The target is a DUF5071 domain-containing protein from Chitinophaga, or possibly one domain of it. The site combines helices and loops, with acidic residues beside hydrophobic ones. The binder is a 121-residue nanobody, numbered sequentially along its chain.

Target sequence: MKRYLPKQKLDMEAVEYLQTCNFADIRQDVPALLEWLQDLNWMVGDGIGDYLRPHVNEIKEDILPILLSDDDQWKYGIVICLLYTTTVKLDEAYLPVLQRMAADPVGEEKDWELDEWAEKILRKQV

Starting nanobody: QVQLVESGGGLVQAGDSLRLSCAASGLVFSLKLMGWFRQAPGREREFVASIIIKYNITYGTDSVKGRFAISRDNAKNTMYLQMNSLKPEDTAVYYCAAATRLGKPGEFDYWGQGTQVTVSS

The nanobody's CDR2 loop lies against the target's Asp46, Asp50, Ile80 and Trp117, while CDR3 reaches the target's Leu40, Asn41 and Trp112. Every structure, and every rise, fall or tie in binding, is a computed estimate, not a measurement. Each design mutates the best nanobody so far, called the working design, and is compared with it.

## Design 1: Y55L and T58S

Problem: The binder's Tyr55 rests on target Ile80, Cys81 and Thr85, and its Thr58 backbone hydrogen-bonds to target Lys120. Do Y55L and T58S make a better predicted binder?

Solution: No, it is about the same, so the starting nanobody stays. Leu55 still covers Ile80 and Thr85, perhaps enough to stand in for tyrosine here. Ser58 only grazes the target.

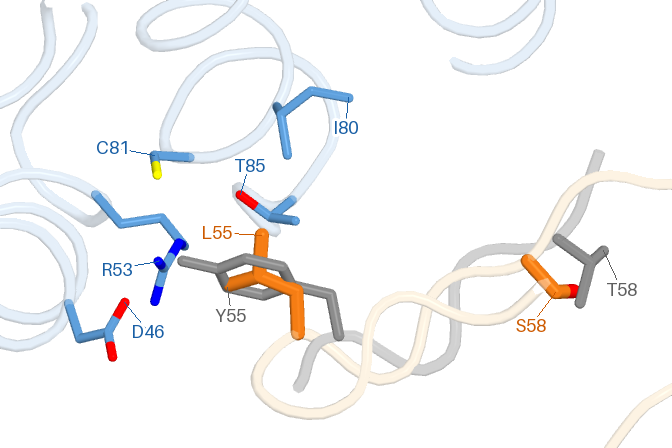
Y55L and T58S near target Asp46, Ile80, Cys81 and Thr85, with old side chains gray, new ones orange and target residues blue. In every panel, a dashed line is a polar contact in that particular model; a bond that most other predictions lack is treated as absent in the text.

## Design 2: R101F and G103L

Problem: In CDR3, Arg101 leans on target Asn41 and Gly103 brushes target Trp112. Do R101F and G103L weaken or strengthen the modelled association?

Solution: They weaken it and are dropped. The nanobody cannot be placed reliably, so no new contacts show which mutation is responsible.

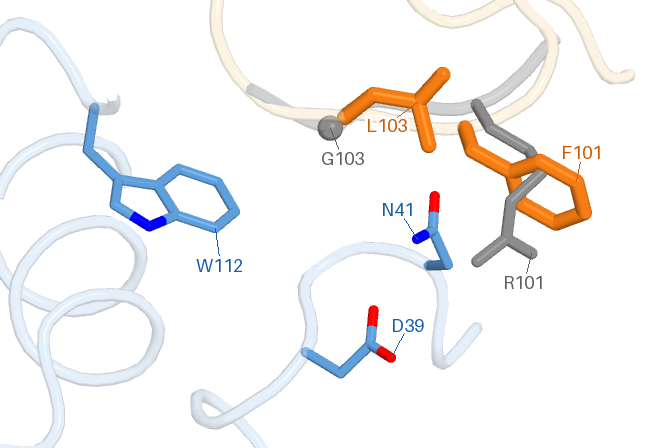
R101F and G103L near target Asp39, Asn41 and Trp112.

## Design 3: K54Y and Y59F

Problem: The binder's Lys54 touches target Asp46 and forms a salt bridge with Asp50. Its Tyr59 lies on target Glu113 and Glu116. Would K54Y with Y59F be a predicted gain or loss?

Solution: A gain, and this becomes the working design. Tyr54 lies against both aspartates and hydrogen-bonds to Asp50, while neighboring Tyr55 gains a hydrogen bond to Asp46. Phe59 meets target Glu116 and Lys120. Broader contact may outweigh the lost salt bridge, though either mutation could be helping.

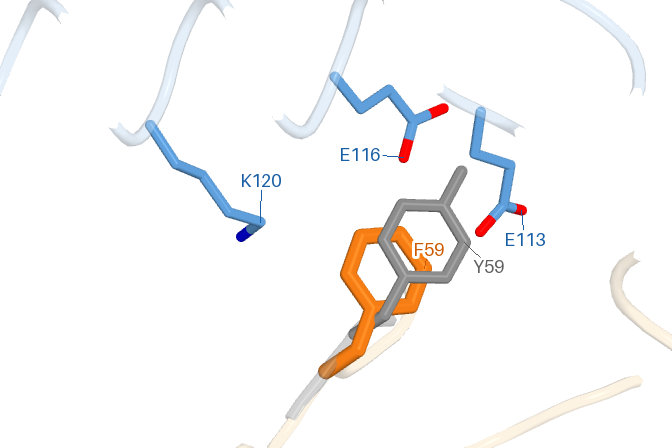
Y59F near target Glu113, Glu116 and Lys120.

## Design 4: L102E and G103S

Problem: The binder's Leu102 sits against target Leu40, with a backbone hydrogen bond to Asn41, and Gly103 skims target Trp112. Would you expect L102E and G103S to destabilize the complex?

Solution: Yes, it is likely much less stable, and both are discarded. No dependable pose emerges. A charged glutamate plausibly suits Leu40's greasy surface poorly, but the serine may contribute too.

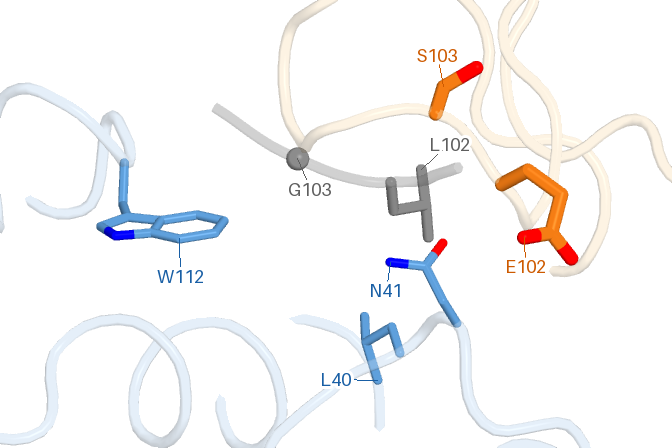
L102E and G103S, laid onto the earlier design's pose, near target Leu40, Asn41 and Trp112.

## Design 5: I52L and Y55G

Problem: The binder's Ile52 lightly touches target Tyr76 and Ile80. Its Tyr55 bonds to target Asp46 and covers Ile80, Cys81 and Thr85. Do I52L and Y55G make a better predicted binder?

Solution: No, a far worse one, which is set aside. Its placement is uncertain. Glycine leaves no side chain to cover the Ile80 patch, a likely cause, although I52L is not tested alone.

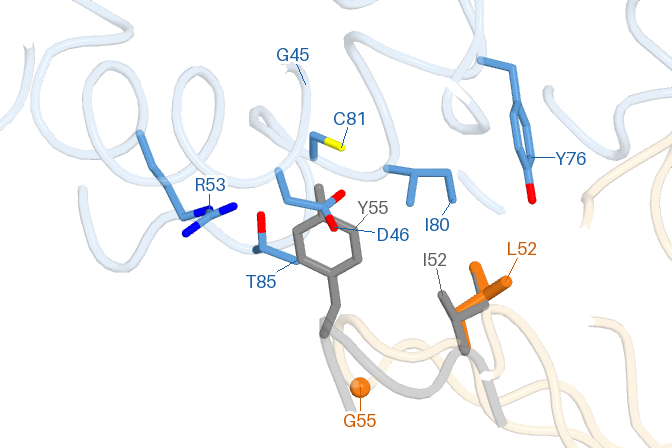
Y55G and I52L near target Asp46, Tyr76, Ile80, Cys81 and Thr85.

## Design 6: K32R and L102F

Problem: In CDR1, Lys32 just reaches target Leu40, Asn41 and Asp46. In CDR3, Leu102 holds against Leu40 and Asn41. Do K32R and L102F weaken or strengthen the computed association?

Solution: Neither, so the working design stands. Arg32 hydrogen-bonds to Leu40's backbone and forms a salt bridge with Asp46, while Phe102 keeps leucine's contacts. The contacts don't explain why the extra bonds bring no benefit.

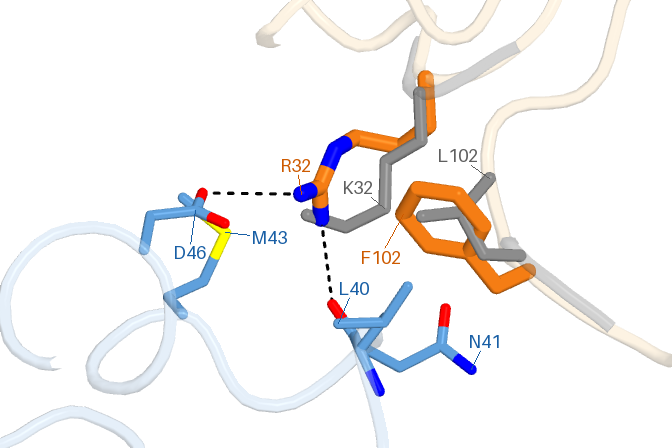
L102F and K32R near target Leu40, Asn41, Met43 and Asp46.

## Design 7: K32R and G106H

Problem: The binder's Lys32 again only skims target Leu40, Asn41 and Asp46, and its Gly106 has no stable partner. Would K32R with G106H be a predicted gain or loss?

Solution: A gain, and both are kept. Arg32 again bridges Leu40's backbone and Asp46, as its broad, charged tip is suited to do, and His106 grazes target Glu113. The same arginine bonds accompanied a tie before, so they cannot take sole credit.

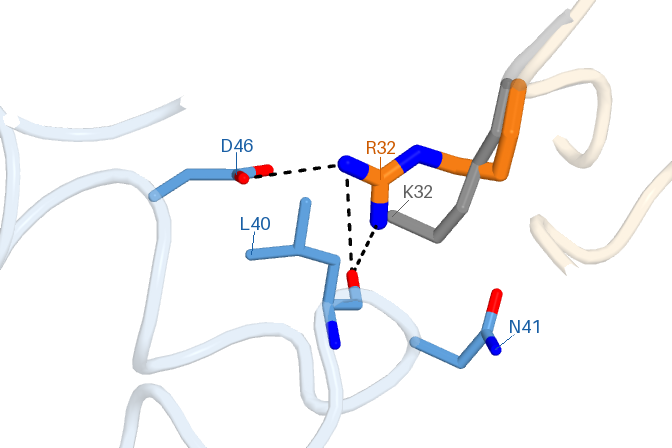
K32R near target Leu40, Asn41 and Asp46.

## Design 8: R32M and Y55I

Problem: The binder's Arg32 links target Leu40 and Asp46, while Tyr55 spans Asp46 and the Ile80 patch. Would you expect R32M and Y55I to destabilize the complex?

Solution: Yes, probably severely, and neither is kept. Met32 rests on target Asn41 and Ile55 on Asp46, while Tyr54 loses target Asp50. Neither new side chain can donate a hydrogen bond, which may leave the aspartates poorly served.

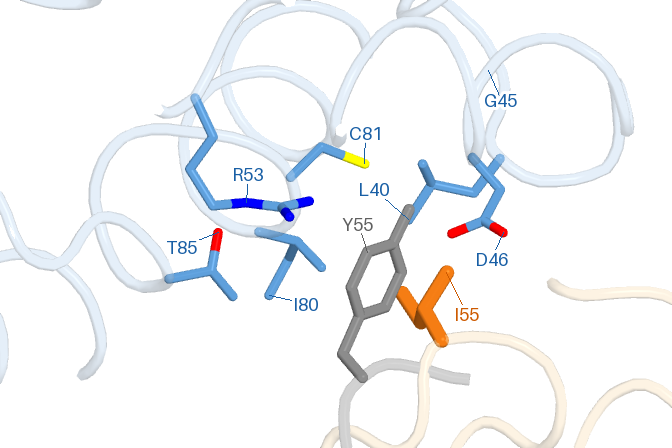
Y55I near target Leu40, Asp46, Ile80, Cys81 and Thr85.

## Design 9: Y54K and H106G

Problem: The binder's Tyr54 lies across target Asp46 and Asp50, bonding to the latter, and His106 brushes target Glu113. Does reverting both, with Y54K and H106G, make a better predicted binder?

Solution: No, a worse one, so the reversions are dropped. Lys54 restores the Asp50 salt bridge, but Tyr55 loses its bond to Asp46 and Gly106 contacts nothing steadily. The restored charge pair apparently cannot cover these losses.

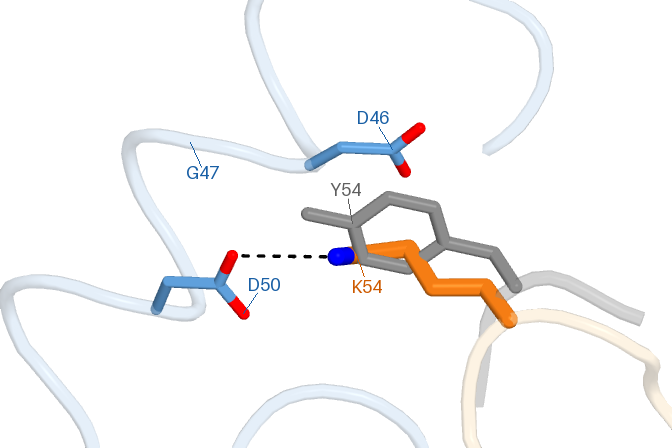
Y54K near target Asp46, Gly47 and Asp50.

## Design 10: P105R

Problem: The binder's Pro105 makes only glancing contact with target Asp111. Does P105R weaken or strengthen the modelled association?

Solution: It strengthens it, giving a new working design. Arg105 forms a salt bridge and a backbone-to-backbone hydrogen bond with Asp111. Proline has neither a charge nor a backbone NH, so this single mutation probably helps in both ways.

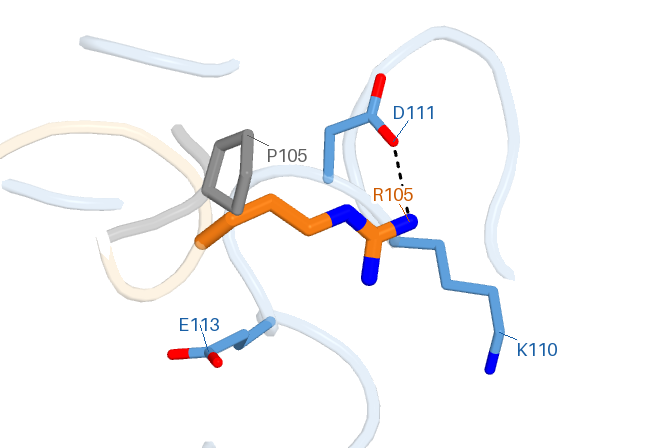
P105R near target Lys110, Asp111 and Glu113.

## Design 11: Y54F

Problem: The binder's Tyr54 covers target Asp46 and Asp50 and hydrogen-bonds to Asp50. Would Y54F, which removes just the hydroxyl, be a predicted gain or loss?

Solution: A large loss, so tyrosine stays. Phe54 moves to target Met43, Arg32 loses its Asp46 salt bridge, and Ile52 and Tyr55 leave target Ile80. The hydroxyl seems to anchor the ring at Asp50 and so help position its neighbors.

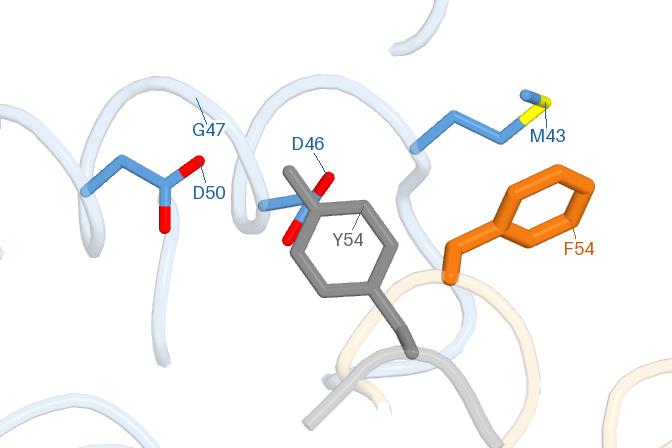
Y54F near target Met43, Asp46 and Asp50.

## Design 12: T58N and G103R

Problem: The binder's Thr58 now only brushes target Trp117, as Gly103 does target Trp112. Would you expect T58N and G103R to destabilize the complex?

Solution: No, it is likely stabilized, and both join the working design. Asn58 recovers a backbone hydrogen bond to target Lys120. Arg103 hardly meets Trp112, but Leu102, Lys104 and His106 settle against target Tyr76, Glu108 and Glu113, respectively. The loops may simply sit better, through either mutation or both.

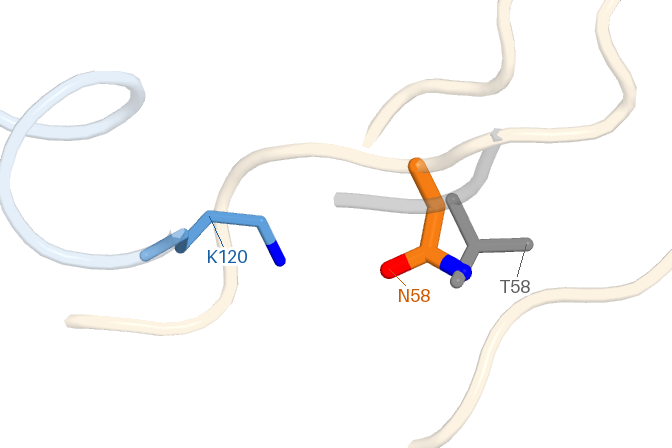
T58N near target Lys120.

## Design 13: F59Y and H106G

Problem: The binder's Phe59 rests on target Glu113, Glu116 and Trp117, and His106 now hydrogen-bonds to Glu113. Do F59Y and H106G make a better predicted binder?

Solution: No, a worse one, and it is not carried forward. Tyr59 gains a hydrogen bond to Glu116 but leaves Glu113 and Trp117, and Gly106 lets go of Glu113. The new bond probably cannot repay the surface surrendered.

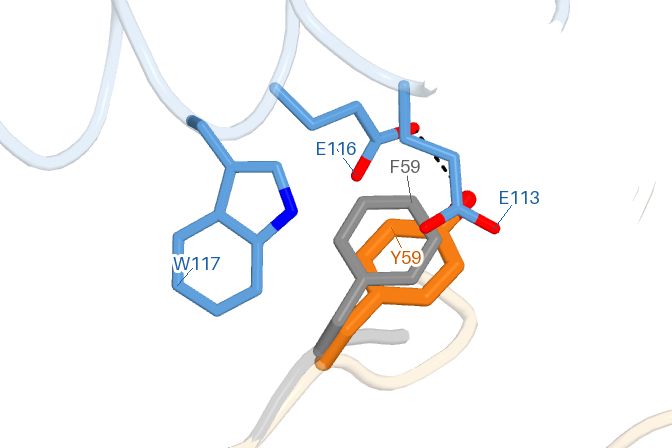
F59Y near target Glu113, Glu116 and Trp117.

## Design 14: L102V

Problem: The binder's Leu102 nestles against target Leu40 and Tyr76, its backbone bonded to Asn41. Does L102V weaken or strengthen the computed association?

Solution: It weakens it greatly, so leucine remains. Val102 keeps the backbone bond but loses both Leu40 and Tyr76. Since phenylalanine was tolerated earlier, valine is probably too short for this hydrophobic spot.

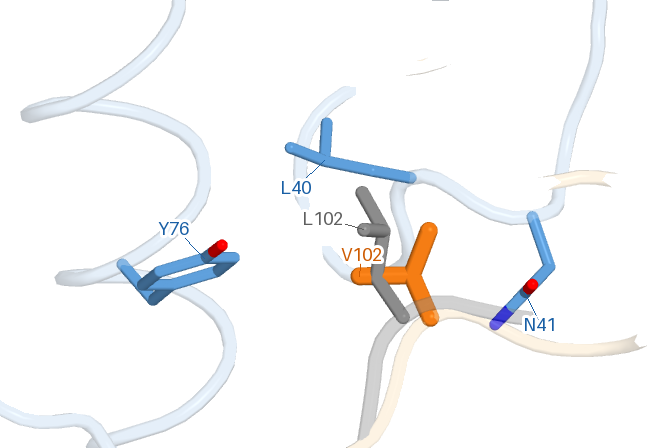
L102V near target Leu40, Asn41 and Tyr76.

## Design 15: Y55K and F59H

Problem: The binder's Tyr55 bonds to target Asp46 and covers the Ile80 patch, while Phe59 lies on target Glu113, Glu116 and Trp117. Would Y55K with F59H be a predicted gain or loss?

Solution: A large loss, and both are dropped. Lys55 pairs with target Asp50 but sits near the similarly charged target Arg53. His59 only skims Trp117, and Arg32 loses its bonds. Giving up nonpolar contact at both positions is a likely cause.

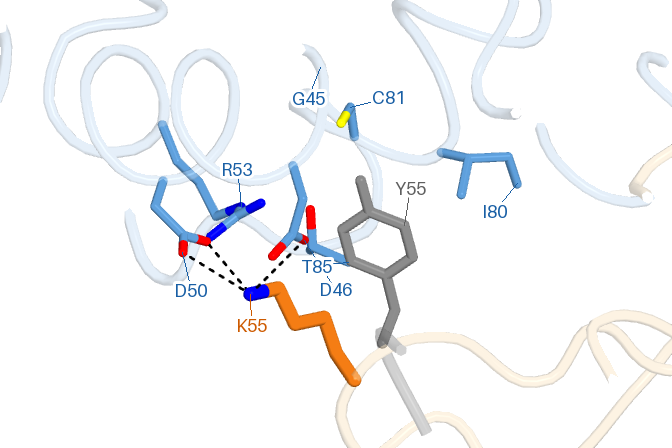
Y55K near target Asp46, Asp50, Arg53 and Ile80.

## Design 16: I57F and H106K

Problem: The binder's Ile57 fits among target Ile80, Tyr84, Thr85 and Trp117, and His106 bonds to target Glu113. Would you expect I57F and H106K to destabilize the complex?

Solution: Yes, likely by a lot, so the working design is unchanged. Lys106 forms a salt bridge with Glu113, but the pose shifts. Phe57 lands on target Arg53 and Thr85, and both CDR2 tyrosines lose their aspartate hydrogen bonds. The ring may be too bulky for isoleucine's niche.

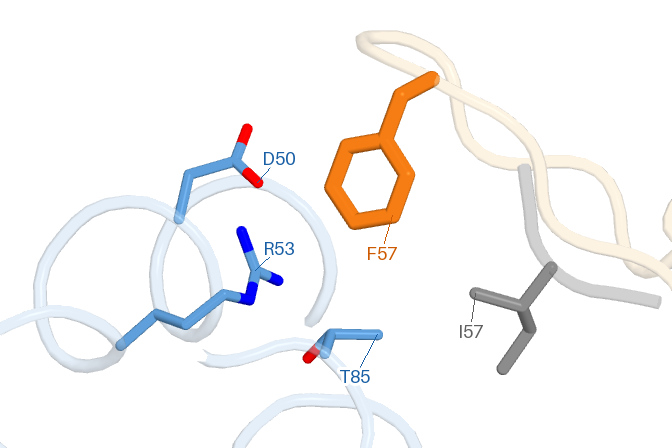
I57F near target Asp50, Arg53 and Thr85, with the old binder laid onto the new pose.

## Design 17: Y55F

Problem: The binder's Tyr55 hydrogen-bonds to target Asp46 while covering Ile80, Cys81 and Thr85. Does Y55F make a better predicted binder?

Solution: No, a far worse one, so Tyr55 stays. Phe55 slides toward target Leu40 and Gly45, leaving Ile80 and Thr85, and Tyr54 loses target Asp50. The hydroxyl appears to hold the ring in place. Leucine managed without one in Design 1, but it kept Ile80 and Thr85, in a nanobody that lacked the Asp46 bond anyway.

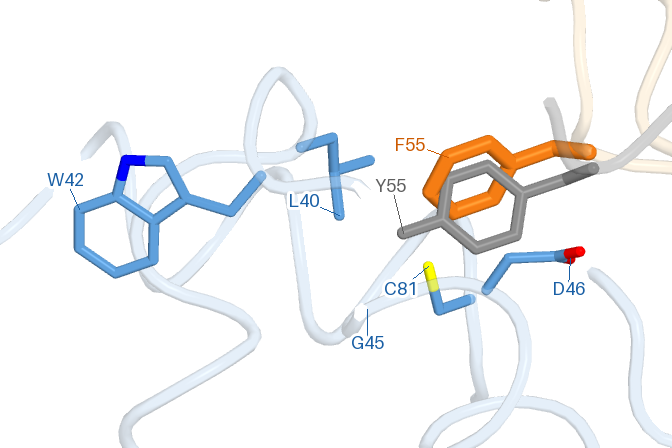
Y55F near target Leu40, Gly45, Asp46 and Cys81, with the old binder laid onto the new pose.

## Design 18: Y54H and I57L

Problem: The binder's Tyr54 engages target Asp46 and Asp50, and Ile57 sits among target Ile80, Tyr84, Thr85 and Trp117. Do Y54H and I57L weaken or strengthen the modelled association?

Solution: They weaken it greatly and are discarded. Leu57 keeps isoleucine's partners, while His54 touches only Asp46. Losing Asp50 is the likelier cause, echoing Y54F, though leucine may share the blame.

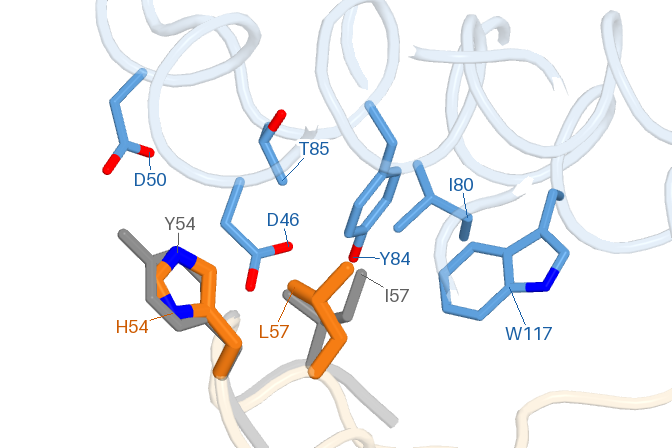
I57L and Y54H near target Asp46, Asp50, Ile80, Tyr84 and Trp117.

## What this target wants

The best nanobody overall is Design 12, carrying K32R, K54Y, T58N, Y59F, G103R, P105R and G106H. It is predicted to bind far better than the start, with a confidently modelled interface.

Final sequence: QVQLVESGGGLVQAGDSLRLSCAASGLVFSLRLMGWFRQAPGREREFVASIIIYYNINFGTDSVKGRFAISRDNAKNTMYLQMNSLKPEDTAVYYCAAATRLRKRHEFDYWGQGTQVTVSS

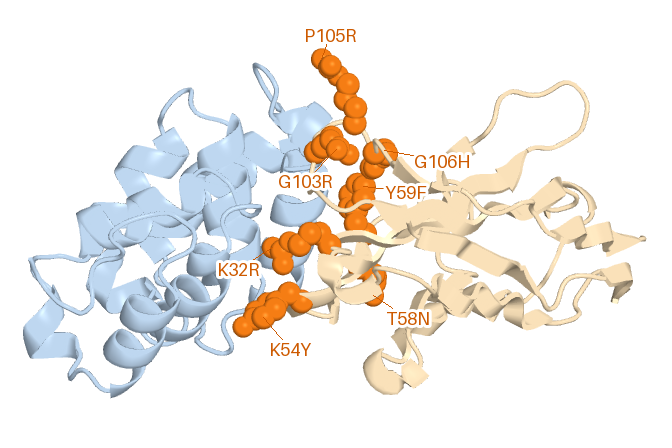
The final complex, with the target pale blue, the binder pale orange and side chains that differ from the start as orange spheres.

The predictions favor tyrosines at binder positions 54 and 55, hydrogen-bonding to target Asp50 and Asp46, with Tyr55 also covering the Ile80 patch. Around them, they favor nonpolar side chains that fit: isoleucine at 57 between target Ile80 and Trp117, phenylalanine at 59 beside Trp117, and leucine at 102, long enough to reach target Leu40 and Tyr76.

Toward the target's acidic residues, they favor arginine at 105 facing Asp111 and, with less direct evidence, arginine at 32 facing Asp46 and histidine at 106 facing Glu113. The binder's Lys104 pairs with target Glu108 but is never varied.

The predictions argue against removing either tyrosine's hydroxyl or shortening Leu102 and, more tentatively, against a ring at 57 or an acid at 102. Even on this acidic surface, they do not favor a new salt bridge that comes at the cost of a close fit.